Designing an antibody Fv against L-rhamnose mutarotase

The target, L-rhamnose mutarotase from Verminephrobacter eiseniae: MSTEKVAFRMFLIPGCAAEYQRRHAAIWPELSALLRAAGVSDYSIYLDQEHHVLFATLRRSRAHGMDALPAHPVMRRWWAHMADIMRYGTDGTPIVEPLPCMFHMD

The starting antibody Fv: VH: EVQLVQSGAEVKKPGASVKVSCKASGYDFTFYVTHWVRQAPGQGLEWIGGILPDIDLTKYRRKFQGRVTMTADTSTSTVYMELSSLRSEDTAVYYCTRLQGEFGRNYFDYWGQGTLVTVSS VL: DVQVTQSPSSLSASVGDRVTITCRSSQSVLRSFGYNRLSWYLHKPGKAPQLLIYGASTRASGVPDRFSGSGSGTDFTLTISSLQPEDFATYYCLQHNDDSITFGQGTKVEIK

Antibody residues are marked heavy or light, and unmarked residues belong to the target. Numbering is sequential along each chain and follows no antibody scheme. Nothing here is measured in a laboratory: structures and outcomes alike are computed predictions.

The site consists of a target loop, G89 to P98, with neighbouring helices and strands. Heavy H35, heavy W47, heavy K59 and the third light-chain binding loop, CDR-L3, surround T90. CDR-H2 lies against A80, A83 and Y88, CDR-H3 reaches P70 and D91, and CDR-L1 meets R60 and D67. Each round modifies the working design, the best one so far, and is compared with it.

Round 1. The changes are heavy I55→V / light R31→D / light S32→A. Heavy I55, in CDR-H2, rests against A80, A83 and Y88, while the two CDR-L1 residues only graze P98. Predicted binding is unchanged, and the starting design stays. The shorter valine keeps only A83, the aspartate finds no stable partner, and the alanine settles against P98. New packing by heavy F31 and heavy Y32 along the R76 helix may offset the losses.

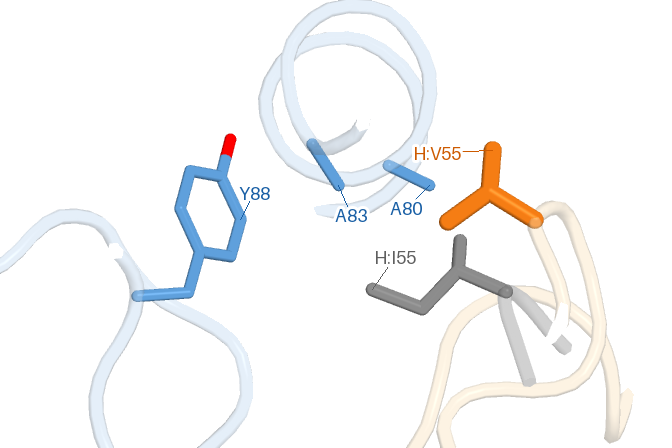
Heavy I55→V is shown with A80, A83 and Y88, the old side chain in gray, the new one in orange and target residues in blue. These views use one predicted model apiece and draw its polar contacts as dashes; only those that persist from model to model count as bonds in the text.

Round 2. Next comes heavy V33→A / light D98→S. Heavy V33, in CDR-H1, lies against D91. Light D98, in CDR-L3, shares a backbone hydrogen bond with T90, touches I95 and sits near the similarly charged E97. The pair is expected to hurt badly and is discarded. The antibody can no longer be placed reliably, so no new contacts can be read. Shrinking two side chains that support the same target loop may loosen the fit, but neither can be blamed alone.

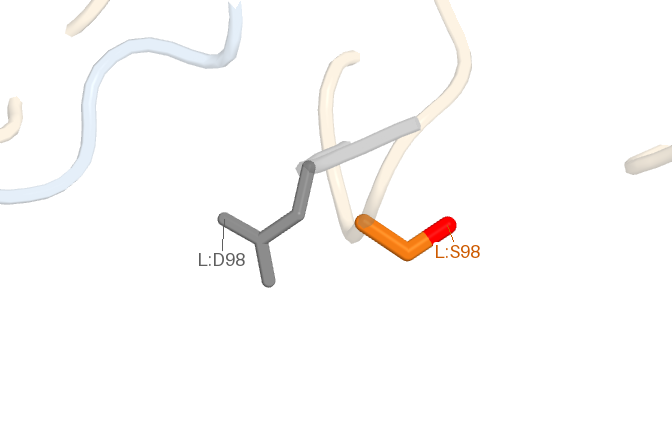
Light D98→S is shown with the old binder overlaid on the new pose, and no target residue is near enough to draw.

Round 3. This round tests heavy H35→L / heavy N106→K. Heavy H35, in CDR-H1, presses against T90 and hydrogen-bonds to its backbone, while heavy N106, in CDR-H3, just reaches D91. Predicted binding is greatly reduced, and both changes are dropped. No dependable pose emerges. Leucine cannot supply the histidine's hydrogen bond, and lysine may be too long for the space beside D91 despite its complementary charge.

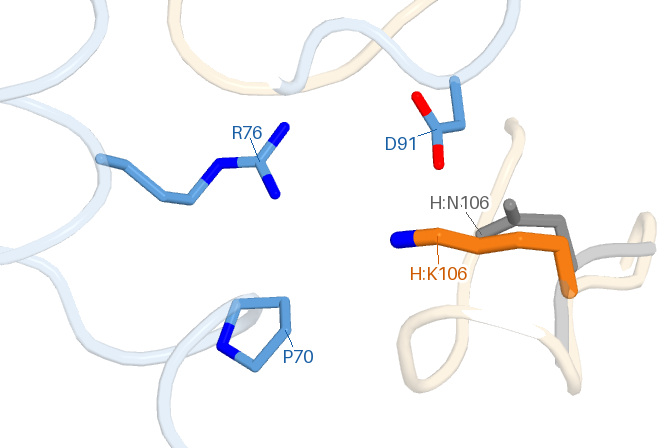
Heavy N106→K is shown with P70, R76 and D91.

Round 4. The changes are heavy G101→I / light S32→A. The CDR-H3 glycine has no lasting target contact, and the serine brushes P98. Predicted binding is slightly improved, so both enter the working design. The isoleucine rests on D91, and heavy N106 gains a hydrogen bond to that aspartate, while the alanine only skims V96 and P98. Filling space beside D91 is the likelier explanation, although the round does not isolate it.

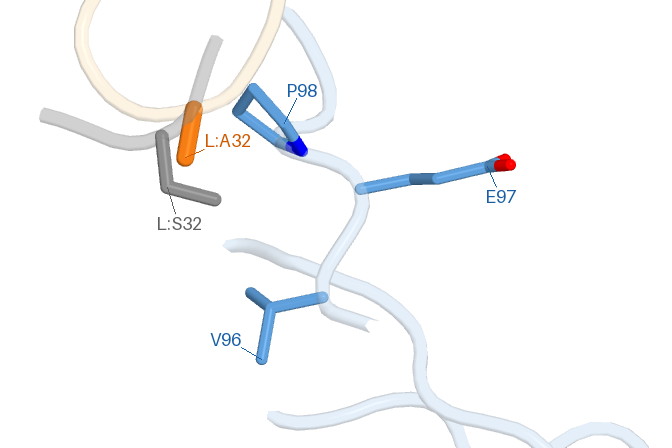
Light S32→A is shown with V96, E97 and P98.

Round 5. Three loops are altered by heavy D54→F / heavy F103→L / light D98→N. Heavy D54, in CDR-H2, grazes R76 and A80. Heavy F103, in CDR-H3, now lies against D67, and light D98 holds T90 and I95. Predicted binding is essentially unchanged, and nothing is kept. The new phenylalanine covers A80, the leucine touches D67 and A68, and the asparagine preserves the old contacts. CDR-H3 gains backbone hydrogen bonds to D67, but heavy I55 loses Y88, so gains and losses may cancel.

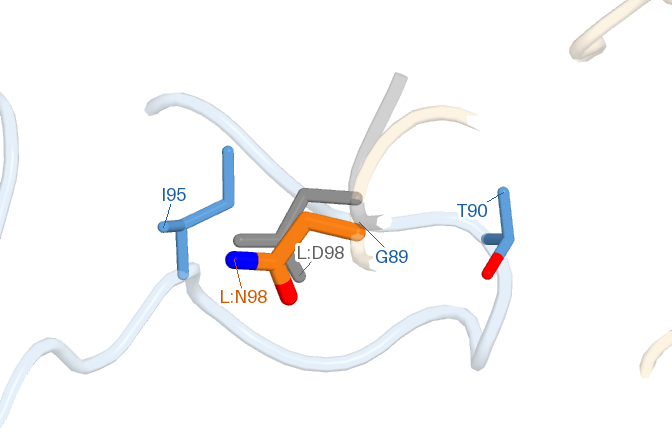
Light D98→N is shown with G89, T90 and I95.

Round 6. Here heavy F103→L / light D98→N is tried without the CDR-H2 change, again replacing residues that touch D67, and T90 and I95, respectively. The expected effect is neutral, and the working design stands. Both replacements keep their predecessors' contacts. Leucine apparently suffices against D67, and the bond to T90 runs through the backbone, which asparagine offers just as aspartate does.

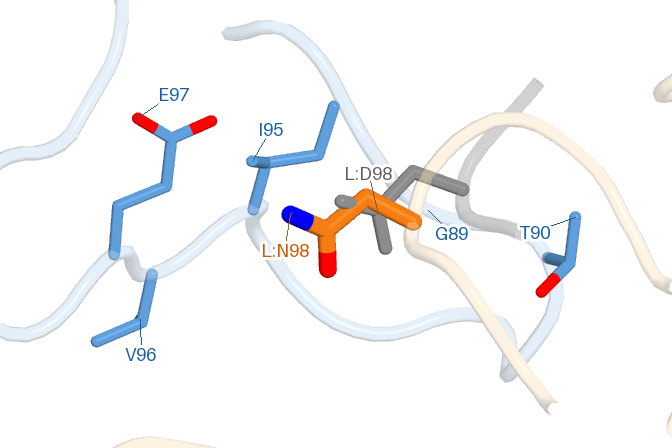
Light D98→N appears beside G89, T90, I95, V96 and E97.

Round 7. The set is heavy D54→M / heavy I101→G / heavy E102→H. The aspartate lightly touches R76 and A80, the isoleucine leans on D91, and its CDR-H3 neighbour, the glutamate, has no regular partner. Predicted binding is reduced, and the set is rejected. Methionine reaches A80, and histidine touches D67 and P70 and bonds to the D67 backbone. However, glycine gives up D91, and the pose shifts, parting heavy W47 from T90, and heavy I55 and heavy L57 from Y88. The new contacts probably fail to repay that looser hold around the target loop.

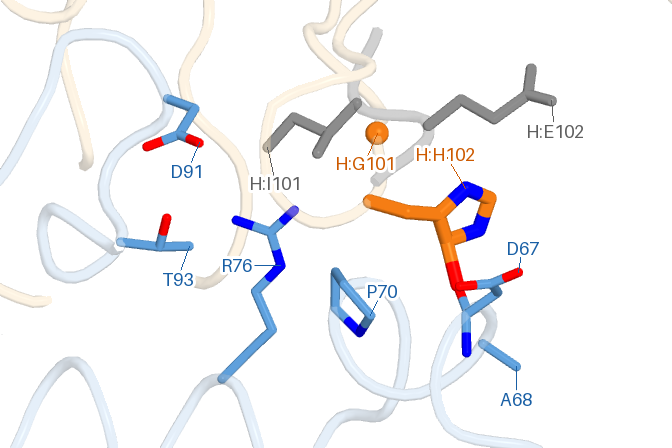
Heavy E102→H / heavy I101→G is shown with D67, A68, P70, R76, D91 and T93.

Round 8. The pairing is heavy D54→F / light D98→N. The first aspartate sits at the fringe of R76 and A80, and the second contacts T90 and I95. This combination is expected to hurt and is set aside. The asparagine keeps its contacts and the phenylalanine gains A80, but heavy I55 loses both A80 and Y88. In this setting the ring may displace its neighbour. Round 5 differs only by also having leucine at heavy 103, which suggests that the effect depends on CDR-H3.

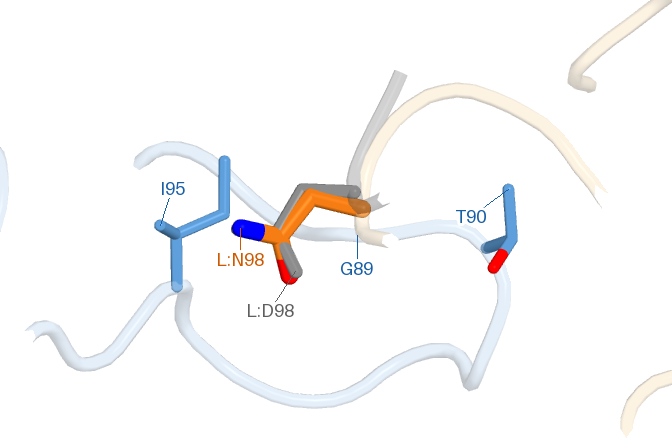
Light D98→N is drawn with G89, T90 and I95.

Round 9. Two hydrophobic residues become polar in heavy F31→Q / heavy L57→T. Heavy F31, in CDR-H1, lies against R76 and bonds to it through its own backbone, while heavy L57, in CDR-H2, touches Y88. Predicted binding is about the same, and neither change is adopted. Glutamine retains the backbone bond, whereas threonine has no steady contact. Neither original side chain seems essential, though new packing on P70 may compensate.

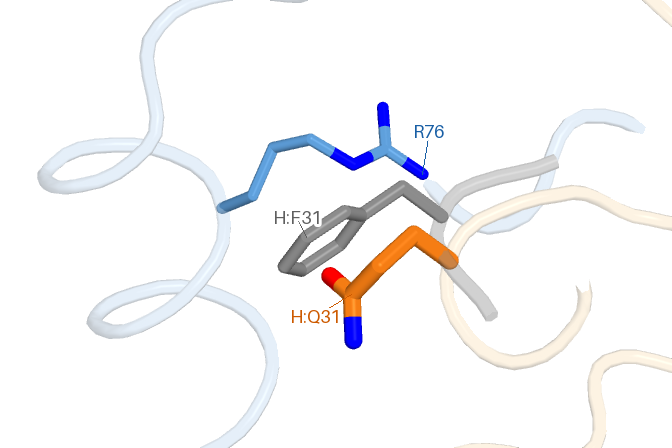
Heavy F31→Q is shown with R76.

Round 10. Both changes fall in CDR-H3: heavy I101→E / heavy N106→K. The isoleucine rests against D91, and the asparagine hydrogen-bonds to it. Predicted binding is sharply reduced, so the working design is retained. The pose is too uncertain to interpret, but a glutamate beside D91 would plausibly be repelled. Lysine at heavy 106 also accompanies the large loss in round 3, making it suspect, although neither round tests it alone.

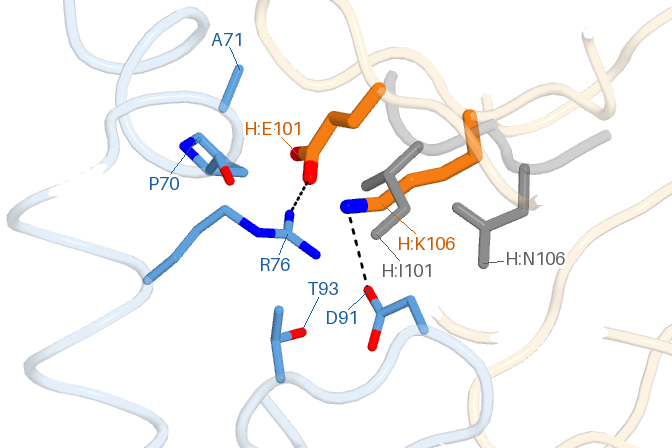
Heavy I101→E / heavy N106→K is shown with P70, A71, R76, D91 and T93.

Round 11. With heavy N106→S / light D98→N, the residues replaced are a hydrogen-bond partner of D91 and the aspartate that meets T90 and I95. Predicted binding is unchanged, and the pair is not carried forward. Serine loses the bond to D91, while the new asparagine keeps both contacts. Backbone bonds from heavy F103 and heavy G104 to D67 may make up the difference. Heavy 106 thus appears to tolerate a small, neutral replacement.

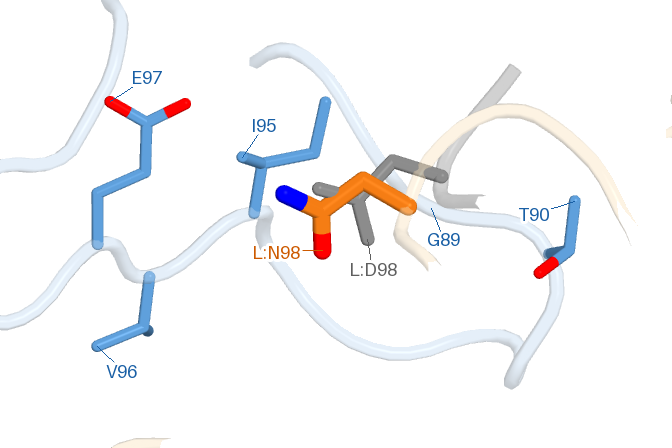
Light D98→N is shown among G89, T90, I95, V96 and E97.

Round 12. Two side chains are removed by heavy E102→G / light N97→G. The glutamate has no consistent target contact, and light N97, in CDR-L3, bonds to T90 through its backbone. Predicted binding is greatly improved, and this becomes the working design. Light G97 keeps the backbone bond, and heavy G102 merely brushes P70. Elsewhere, heavy R105 forms a salt bridge with D67, heavy I101 reaches P70 and light F33 meets V6, while heavy F103 leaves D67 and heavy L57 leaves Y88. Glycine may let the loops settle more closely, and removing a negative charge may suit a site containing D67 and D91. The two contributions cannot be separated.

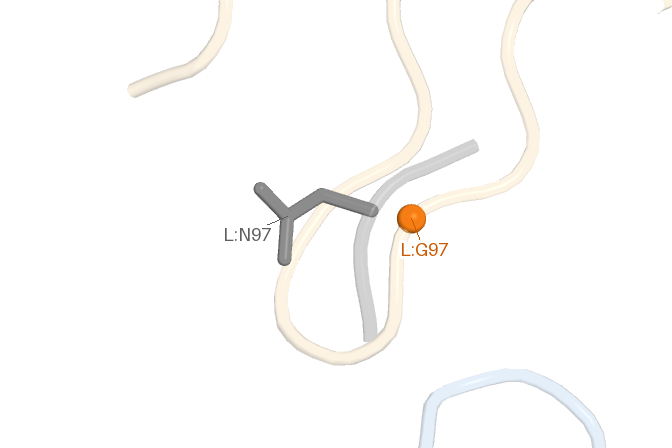
Light N97→G is shown, with no target residue close enough to draw.

Round 13. The changes are heavy Q100→Y / light R31→L. The CDR-H3 glutamine has marginal contact with R76, as the CDR-L1 arginine does with V96 and P98. Together they are expected to hurt, and neither is kept. Tyrosine finds no stable partner, and leucine only grazes P98. Despite some new packing elsewhere, heavy F31 loses its bond to R76, light A32 loses P98 and light F33 loses V6. The original residues may help to position these neighbours.

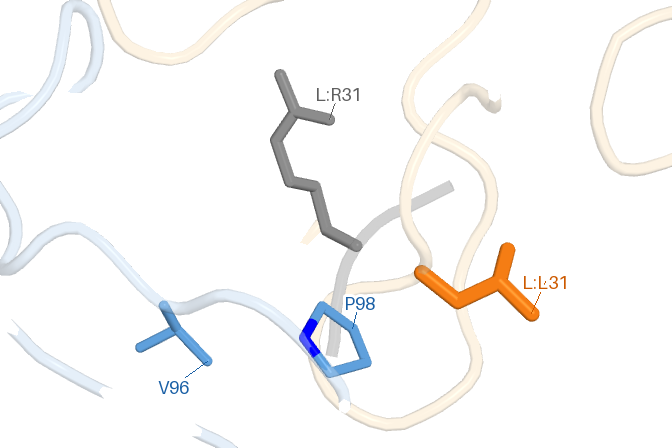
Light R31→L is shown with V96 and P98.

Round 14. This round combines heavy L52→M / heavy D54→F / light D98→N. Heavy L52, in CDR-H2, rests on G92, and heavy D54 skims A80. Light D98 holds T90 and I95 and is again close to E97. Predicted binding is slightly improved, and all three are kept. Methionine retains G92, and phenylalanine covers A80, this time with heavy I55 keeping its contacts and adding G92. Asparagine preserves its contacts while removing the like charge near E97. Since the latter two changes are expected to hurt in round 8, any benefit from them probably depends on the methionine, the new glycines, or both.

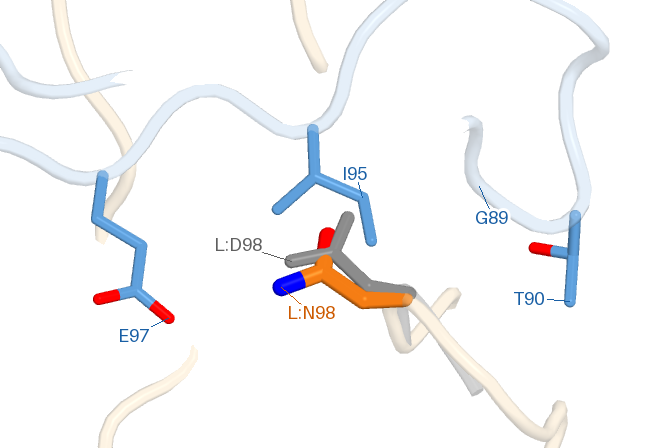
Light D98→N is shown with G89, T90, I95 and E97.

The design from round 14 is the best overall, with predicted binding greatly improved over the start and a confidently modelled interface. Its heavy chain carries L52→M / D54→F / G101→I / E102→G, and its light chain carries S32→A / N97→G / D98→N.

The final sequence: VH: EVQLVQSGAEVKKPGASVKVSCKASGYDFTFYVTHWVRQAPGQGLEWIGGIMPFIDLTKYRRKFQGRVTMTADTSTSTVYMELSSLRSEDTAVYYCTRLQIGFGRNYFDYWGQGTLVTVSS VL: DVQVTQSPSSLSASVGDRVTITCRSSQSVLRAFGYNRLSWYLHKPGKAPQLLIYGASTRASGVPDRFSGSGSGTDFTLTISSLQPEDFATYYCLQHGNDSITFGQGTKVEIK

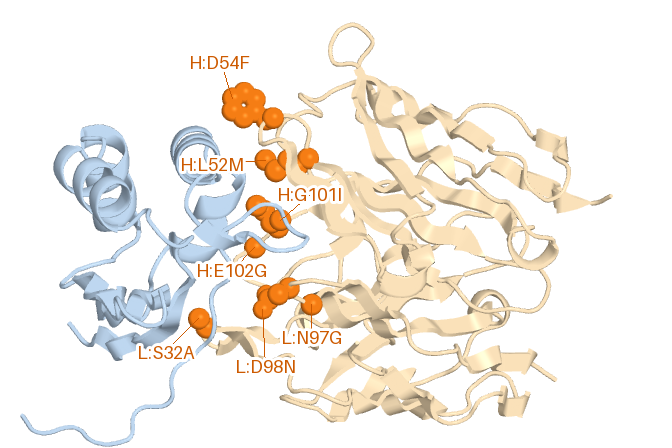
The whole final complex is shown with the target in pale blue, the binder in pale orange and the side chains that differ from the start as orange spheres.

The predictions favor a binder that encloses T90 and D91. Around T90, that means hydrogen-bonding side chains at heavy H35 and heavy K59, packing from heavy W47 and light I101, and backbone bonds from light 97 and light 98, where glycine and asparagine serve. Around D91, it means aliphatic side chains at heavy 33, 99 and 101, a small polar residue at heavy 106, and a salt bridge from light R37.

Beyond this centre, the models favor hydrophobic CDR-H2 residues against A80, A83, Y88 and G92. Aromatic rings cover two further patches: heavy F103 meets M66, L69, P70 and W79, and light F33 meets V6, F8 and M66. D67 takes a positive partner in heavy R105 and a hydrogen bond from light Y35. The largest predicted gain comes from glycines introduced together at heavy 102 and light 97.

The predictions disfavor combinations that put lysine at heavy 106, remove the heavy H35 hydrogen bond, shrink heavy V33 and light D98 together, or make heavy 101 acidic or return it to glycine. They also caution against adding hydrophobic groups at the rim when neighbouring residues lose their contacts as a result.